Designing a minibinder against a LysR family regulator

How can a small protein grip a mostly helical surface where amides and charged groups lie among nonpolar side chains? Burying the nonpolar parts is generally favorable, but polar groups that lose their water need new partners. Here the surface belongs to a LysR family transcriptional regulator from Enterobacteriaceae, and the binder has 94 residues.

Target sequence: MSAQDRQTLSLPSLRNLQAFIAVANALSIHQAAEQLNVTPSAVSHQIASLESWMGKKLFIRSGKGVQLTPTGEKYLREVSAAMSAIGRATDQIVKEKDNAVLRVHSSPTFGSSCL

Starting binder: SERRRRIDAAERRLLAEADRLFADAPEIRARQRRRVRIALRSARRLEARGLPNFYGAARFPTDVPGASPRERAGLRRFARVVRRVHRELDRQQQ

Here is the predicted structure of the unmutated complex.
Amino acid sequence: MSAQDRQTLSLPSLRNLQAFIAVANALSIHQAAEQLNVTPSAVSHQIASLESWMGKKLFIRSGKGVQLTPTGEKYLREVSAAMSAIGRATDQIVKEKDNAVLRVHSSPTFGSSCL
Amino acid sequence: SERRRRIDAAERRLLAEADRLFADAPEIRARQRRRVRIALRSARRLEARGLPNFYGAARFPTDVPGASPRERAGLRRFARVVRRVHRELDRQQQ
Repeated sequence: MSAQDRQTLSLPSLRNLQAFIAVANALSIHQAAEQLNVTPSAVSHQIASLESWMGKKLFIRSGKGVQLTPTGEKYLREVSAAMSAIGRATDQIVKEKDNAVLRVHSSPTFGSSCL
Repeated sequence: SERRRRIDAAERRLLAEADRLFADAPEIRARQRRRVRIALRSARRLEARGLPNFYGAARFPTDVPGASPRERAGLRRFARVVRRVHRELDRQQQ
């Protein structure tokens, strides 16, 4: 996406959102990097980029690793729900081709093409 | 808690599946078991705080360098089982 497209959509990059979710789940840059199959420095950069774009800190570095700020917890709740909804919508579309035959059972010529 | 019980059951199922699919590949088995434990430990941590977990964020790579064709087939099968279990957990959080 171009910089102008990002501005008009008012959305962070998907890569940075995925990094946010992975770090929020693991509360560890290293474990998030392992889960995403990228380097820890790449994950750190993606988080810093997201926080810079938002103008808010989502994480605090501590002696126990990484912790969510109150803003980060609120954002995790909203983003997790949104990502799950996208996943469900994608699944529904992918399965729609497979299911069309069953819905038109009485039409053999059409029904044989959708499995 | 019911959510915690579902997480525990999912972990047991996925660890058993890894043990079954990778009985002859101990390094791959250990790696997959570790990925499962990390993902579900995170889910427990968030459950304790009343926060949702997006299980679909966990990655289970199927293109592992040096893996034999049989091992890669097992990795693909394992990834499909993980995806199915994680999607159910995501749905149940509603």

All structures and changes in binding described here are computed by a model, not measured. Every edit is to the binder, and each trial is built on and compared with the current lead, the best design so far.

1. What happens with p.Arg49Tyr in the second helix and p.Gln94Tyr at the C-terminus? The starting binder has no reliable placement on the target, so neither old residue has known partners. Predicted affinity is lower, and the edits are dropped. The variant cannot be placed either, which leaves no contacts to explain the loss.

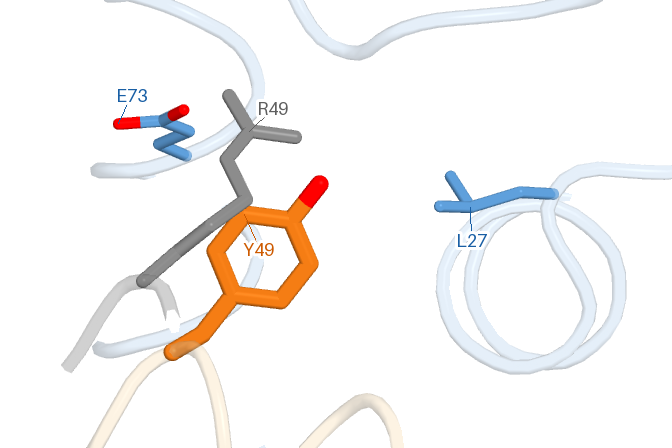
The site of p.Arg49Tyr near target Leu27 and Glu73, with the old side chain gray, the new one orange and target residues blue, as in all the close-ups. Throughout, dashed lines are the polar contacts of just the one model drawn; the text follows the consensus of the predictions, so the two can differ.

2. How do p.Ala39Asp and p.Arg41Lys in the second helix fare with p.Asn53Asp in the following loop? Again, the old contacts are unknown. The variant scores below the current lead and is set aside. It carries more negative charge, but with its position still uncertain, charge cannot be singled out as the cause.

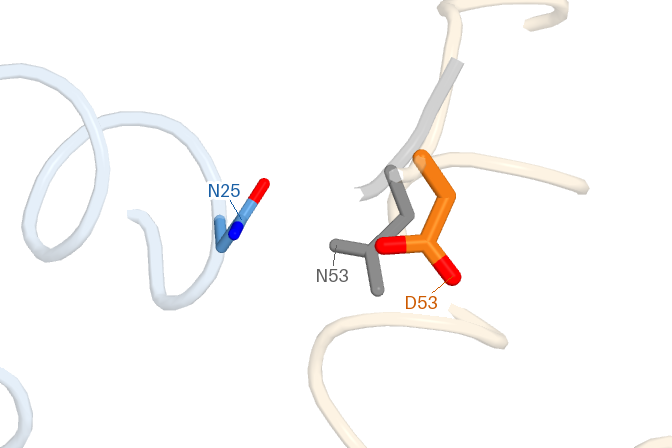
The p.Asn53Asp edit, shown with target Asn25.

3. What follows from p.Leu46Gln in the second helix, p.Asn53Leu in the loop and p.Asp90Glu in the third helix? None of the old residues has an assignable contact. The result is a predicted gain, and all three edits are kept. The binder now has a credible pose, with Gln46 against target Asn25, while Leu53 and Glu90 make no lasting contact. An amide may suit that polar neighbor, although this trial cannot apportion the credit.

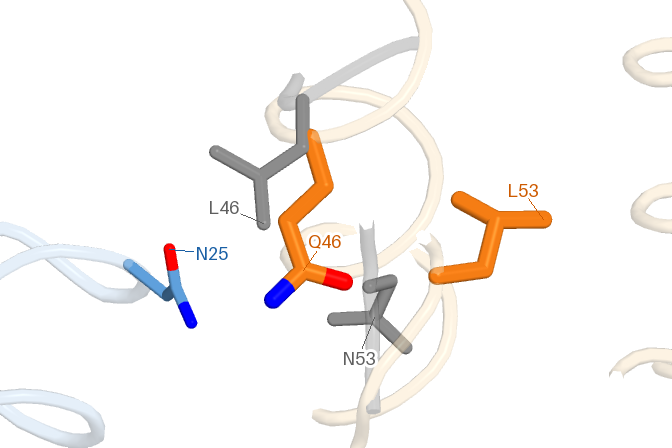
The p.Leu46Gln and p.Asn53Leu edits with target Asn25, the old binder laid onto the new pose.

4. Loop residue Ala57 rests on target Ala22, so what does p.Ala57Ile do? It is predicted to be beneficial and joins the current lead. Ile57 reaches target Gln18 and Ile21 as well as Ala22. The pose shifts, and binder His86 leaves target Leu115. The larger, branched side chain probably buries a largely nonpolar patch that a methyl group only begins to cover.

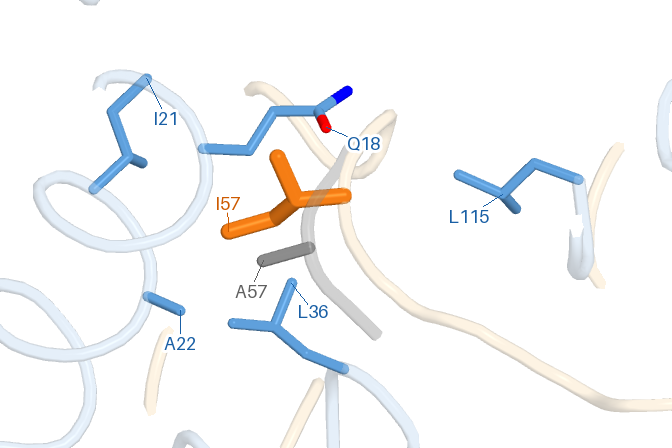
The p.Ala57Ile edit, with target Gln18, Ile21, Ala22, Leu36 and Leu115.

5. What is the effect of p.Arg49Asn with p.Phe60Leu? Binder Arg49 hydrogen-bonds to the backbone of target Ala24 and forms a salt bridge with target Glu73, while Phe60, in the loop, has no steady partner. Predicted affinity is far lower, and the pair is discarded. The model can no longer place the binder reliably. Asparagine lacks arginine's reach and charge, a plausible cause, though Phe60 might also support the loop.

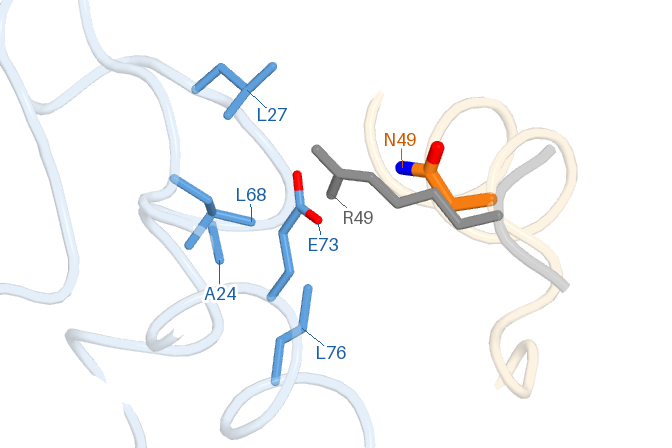
The site of p.Arg49Asn, with target Ala24, Leu27, Leu68, Glu73 and Leu76.

6. How does the design respond to p.Phe54Asn and p.Tyr55Leu in the loop, plus p.Arg84Pro in the third helix? Phe54 lies against target Met83, and the other two have no consistent target contact. A large predicted gain carries all three into the current lead. Asn54 sits on target Ser80 and hydrogen-bonds to it, while Leu55 and Pro84 remain unengaged. That polar pairing is the visible explanation, but the other edits, especially a proline in a helix, could act through the binder's shape.

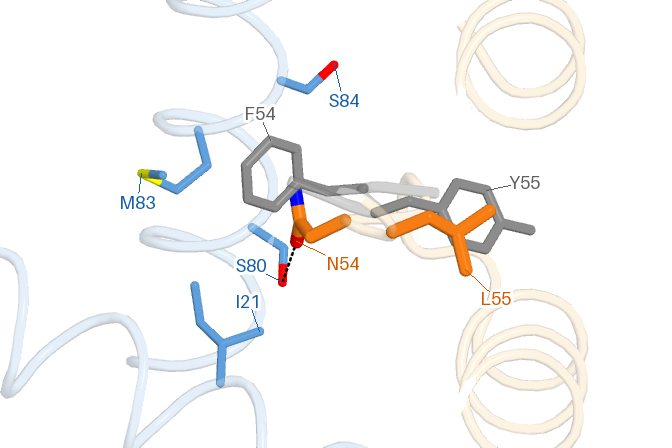
The p.Phe54Asn and p.Tyr55Leu edits, with target Ile21, Ser80, Met83 and Ser84.

7. What comes of combining p.Arg45Tyr, p.Pro52Leu and p.Ile57Val? Arg45, in the second helix, hydrogen-bonds to the backbone of target Asn25 and lies along Asn25 and Leu27. In the loop, Pro52 meets target Ser80 and Ser84, and Ile57 covers target Gln18, Ile21 and Ala22. The variant scores far below the current lead and is dropped. No dependable pose remains. Disturbing three contact points at once may be too much, but their shares are unknown.

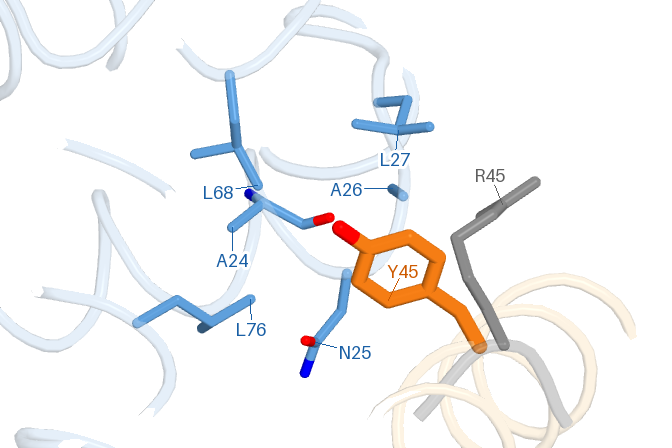
The p.Arg45Tyr edit with target Ala24, Asn25, Ala26, Leu27, Leu68 and Leu76, the variant laid onto the earlier design's pose.

8. What about p.Ala23Gly, in the loop after the first helix, with p.His86Phe in the third helix? Neither old residue holds a steady contact with the target. Predicted affinity is higher, and both edits are retained. The new residues also stay off the target, but binder Ala58 now touches target Gln35. A subtle adjustment of the fold is possible, though the contacts do not reveal how.

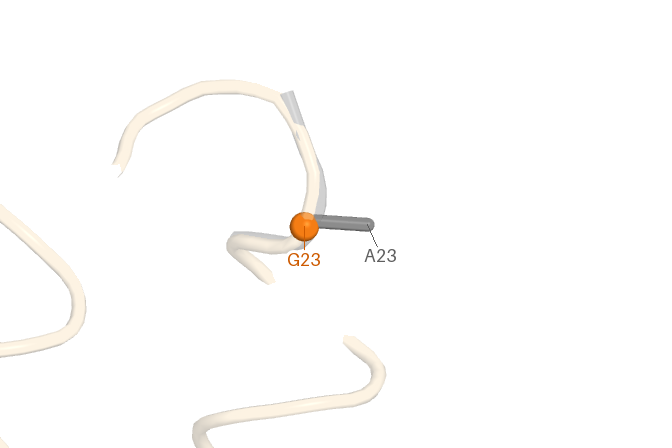
The p.Ala23Gly edit, with no target residue near enough to draw.

9. How do p.Ile38Leu, p.Arg41Ser and p.Arg45Trp alter the second helix's fit? Ile38 lies against target Gln31, Glu34 and Gln35, Arg41 grazes Gln31, and Arg45 has its backbone bond to target Asn25. Together they are predicted to be deleterious and are not kept. Leu38 misses Gln35, Ser41 loses touch, and Trp45 covers target Ala24, Asn25 and Leu76 without the hydrogen bond. Binder Pro52 gains target Ala81, but binder Arg35 loses its salt bridge to target Glu34. The added packing apparently fails to repay the losses.

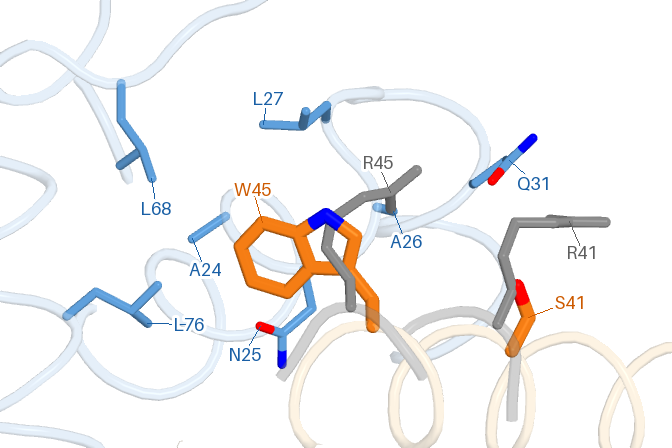
The p.Arg45Trp and p.Arg41Ser edits, with target Ala24, Asn25, Ala26, Leu27, Gln31, Leu68 and Leu76.

10. What does p.Arg45Tyr do alone, given that arginine both bonds to target Asn25 and leans on Asn25 and Leu27? It brings a predicted loss, so arginine stays. Tyr45 touches the same neighbors, but the backbone hydrogen bond disappears, as does the bridge from binder Arg35 to target Glu34. As with tryptophan, a rigid ring seems a poor substitute for a flexible hydrogen-bond donor.

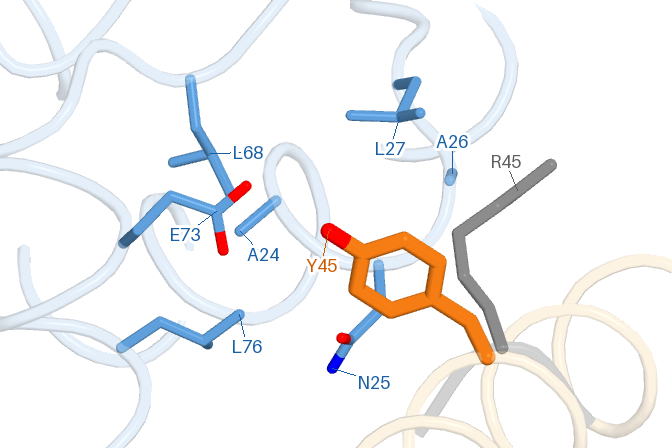
The p.Arg45Tyr edit, with target Ala24, Asn25, Ala26, Leu27, Leu68, Glu73 and Leu76.

11. What is the result of p.Ile38Val, which trims a carbon from the side chain lying on target Gln31, Glu34 and Gln35? Predicted affinity is lower, and Ile38 remains. Valine no longer reaches Glu34. Elsewhere, binder Arg35 loses its bridge to that glutamate and binder Asn54 leaves target Ile21. Since leucine also covers only part of this patch, isoleucine's length and branching both appear to matter.

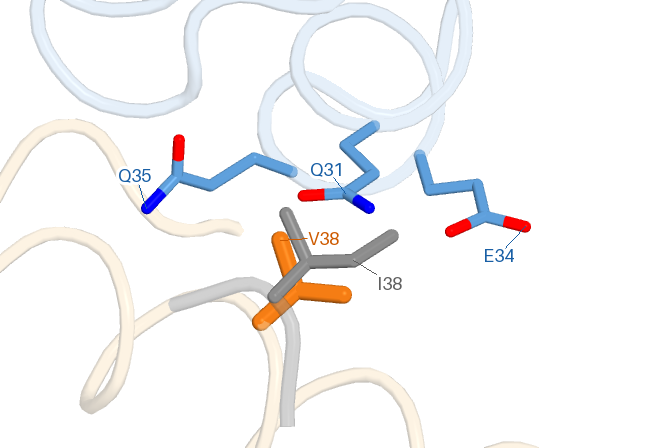
The p.Ile38Val edit, with target Gln31, Glu34 and Gln35.

12. Arg41 only brushes target Gln31, so how does p.Arg41Met fare? It is predicted to be neutral, and the current lead is unchanged. Met41 settles against target Ala26. This position seems peripheral, with neither the charge nor the new nonpolar contact offering a clear advantage.

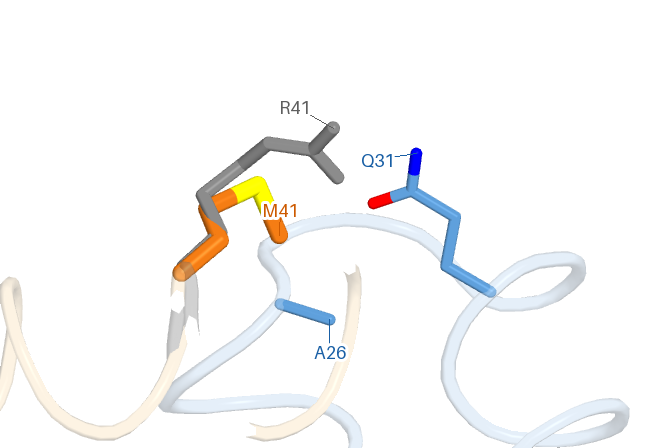
The p.Arg41Met edit, with target Ala26 and Gln31.

13. What happens with p.Asn54Asp, p.Ile57Thr and p.Arg83Ala? Asn54 touches target Ile21 and hydrogen-bonds to both the side chain and backbone of target Ser80. Ile57 covers its usual patch, and Arg83, in the third helix, has no regular partner. The predicted loss is large, and the set is rejected. Asp54 merely skims target Met83, Thr57 trades target Ile21 for Leu36, and Ala83 stays unengaged. Binder Arg35 and Arg87 lose their salt bridges, and Ala58 leaves target Gln35. Aspartate lacks asparagine's donor group and threonine is more polar than isoleucine, so either could loosen the loop's hold.

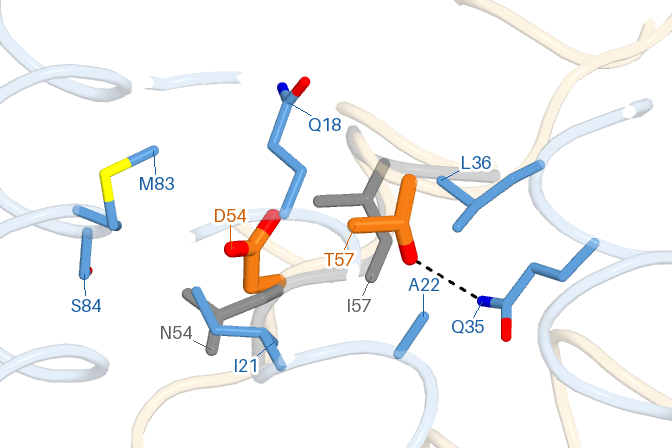
The p.Ile57Thr and p.Asn54Asp edits, with target Gln18, Ile21, Ala22, Gln35, Leu36, Met83 and Ser84.

14. Where does p.Gln46Leu lead, restoring the starting residue at the contact with target Asn25? It scores below the current lead, so glutamine is retained. Leu46 still touches Asn25, but binder Ala58 parts from target Gln35. The single edit supports a role for Gln46 in trial 3. Its polarity may suit Asn25 better, although no hydrogen bond between them is evident.

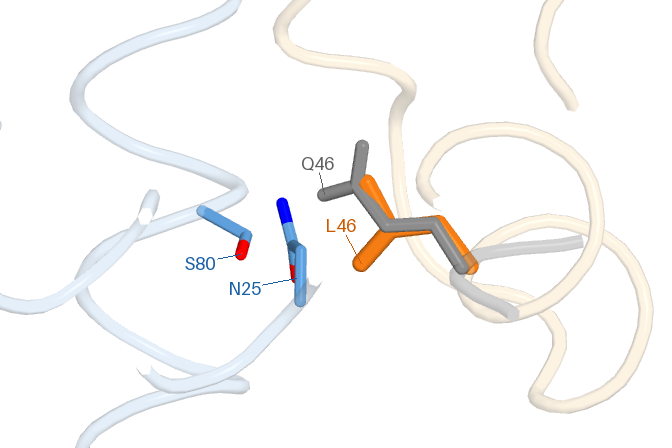
The p.Gln46Leu edit, with target Asn25 and Ser80.

15. How does the binder take p.Arg31Met with p.Leu51Gly? Arg31, in the second helix, forms a salt bridge with target Glu34, and loop residue Leu51 rests on target Leu76 and Arg77. Predicted affinity is much lower, and neither edit is kept. Both new residues lose hold of the target. Binder Arg49 gains contacts with target Asn25 and Leu76, but Arg35 loses its bridge, and Asn54 gives up target Ile21 and a bond to Ser80. Removing a charge pair and a nonpolar anchor could each contribute, and glycine may also slacken the loop.

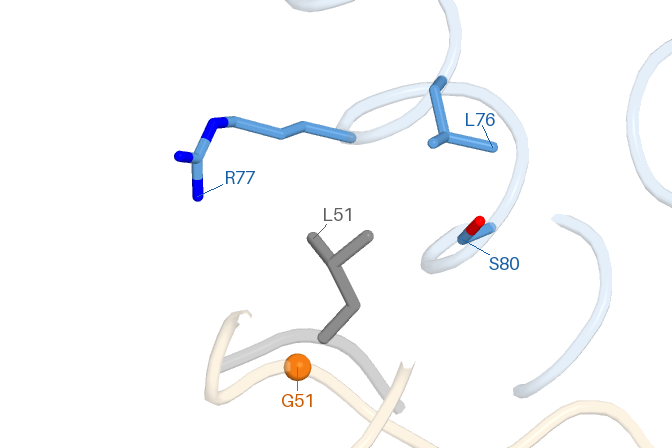
The site of p.Leu51Gly, with target Leu76, Arg77 and Ser80.

16. What do p.Gln46Tyr, p.Pro52Ile and p.Ile57Ser produce? The old residues meet target Asn25, the Ser80 and Ser84 pair, and the patch around Ile21, respectively. The combination is predicted to be strongly deleterious and is dropped. The binder's placement becomes uncertain. Serine offers little nonpolar surface, and replacing proline frees the loop's backbone, but no single cause can be isolated.

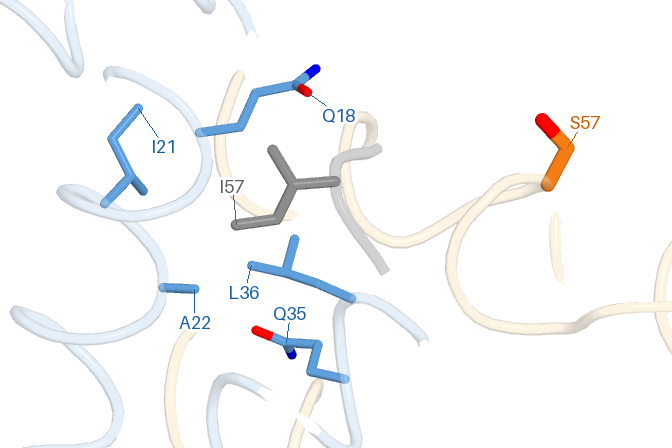
The p.Ile57Ser edit with target Gln18, Ile21, Ala22, Gln35 and Leu36, the variant laid onto the earlier design's pose.

17. What is the outcome of p.Arg31Asn, p.Arg49Phe and p.Asn54Ser? Arg31 pairs with target Glu34, Arg49 bonds to the backbone of target Ala24, and Asn54 holds target Ser80 and Ile21. The variant scores far below the current lead and is not adopted. Asn31 hydrogen-bonds to Glu34 without a charge pair, and binder Arg35 loses its bridge too. Phe49 just grazes target Arg77, and Ser54 scarcely reaches Ile21. The weakening of several polar anchors together probably explains the loss.

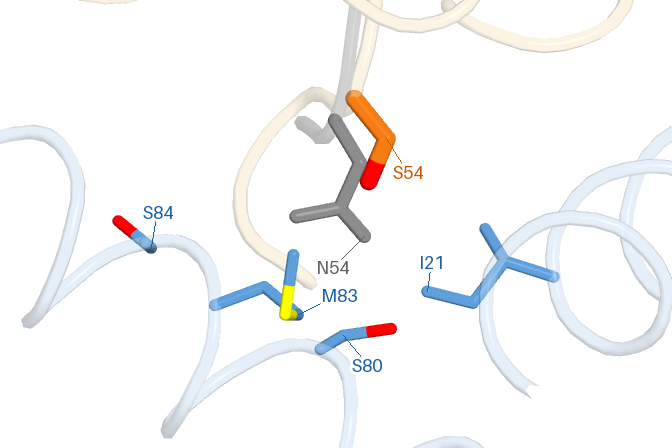
The site of p.Asn54Ser, with target Ile21, Ser80, Met83 and Ser84.

The best design is the one from trial 8, which combines the edits of trials 3, 4, 6 and 8. Its predicted affinity is far higher than that of the starting binder, and its interface is modelled with confidence.

Final binder: SERRRRIDAAERRLLAEADRLFGDAPEIRARQRRRVRIALRSARRQEARGLPLNLGIARFPTDVPGASPRERAGLRRFARVVRPVFRELERQQQ

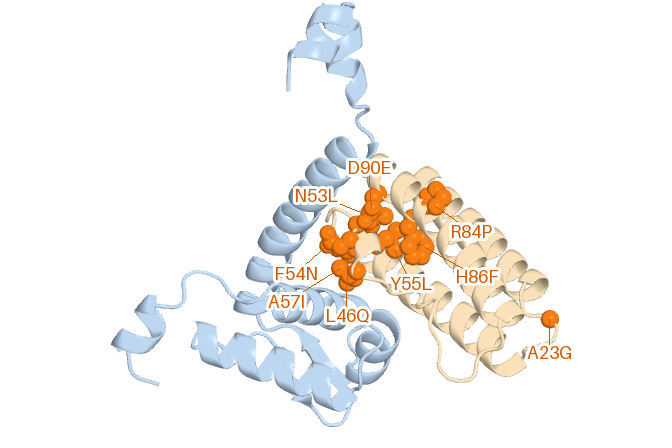
The whole final complex, with the target pale blue, the binder pale orange and side chains that differ from the start as orange spheres.

What, then, does this target want? Along the binder's second helix, the predictions favor positive charge facing target Glu34, supplied by Arg31, Arg34 and Arg35. They favor isoleucine at 38 against target Gln31, Glu34 and Gln35, glutamine at 46 beside target Asn25, and long donors, Arg45 and Arg49, that reach the target backbone at Asn25 and Ala24. Position 41 tolerates methionine.

In the loop, they favor isoleucine at 57 over target Gln18, Ile21 and Ala22. Leu51 on target Leu76 and Arg77, Pro52 on target Ser80 and Ser84, and Asn54 bonding to Ser80 also look worth keeping, though the evidence comes from combined edits. Binder Ala58, Arg59 and Pro61 cover target Gln35 to Asn37, and binder Arg87 pairs with target Asp91.

The predictions argue against aromatic rings at 45 or 49, smaller side chains at 38, 51 or 57, and aspartate or serine at 54, again partly on the strength of combined edits. They also warn against disturbing the salt bridge between binder Arg35 and target Glu34, which vanishes in many lower-scoring variants even though Arg35 itself is never edited.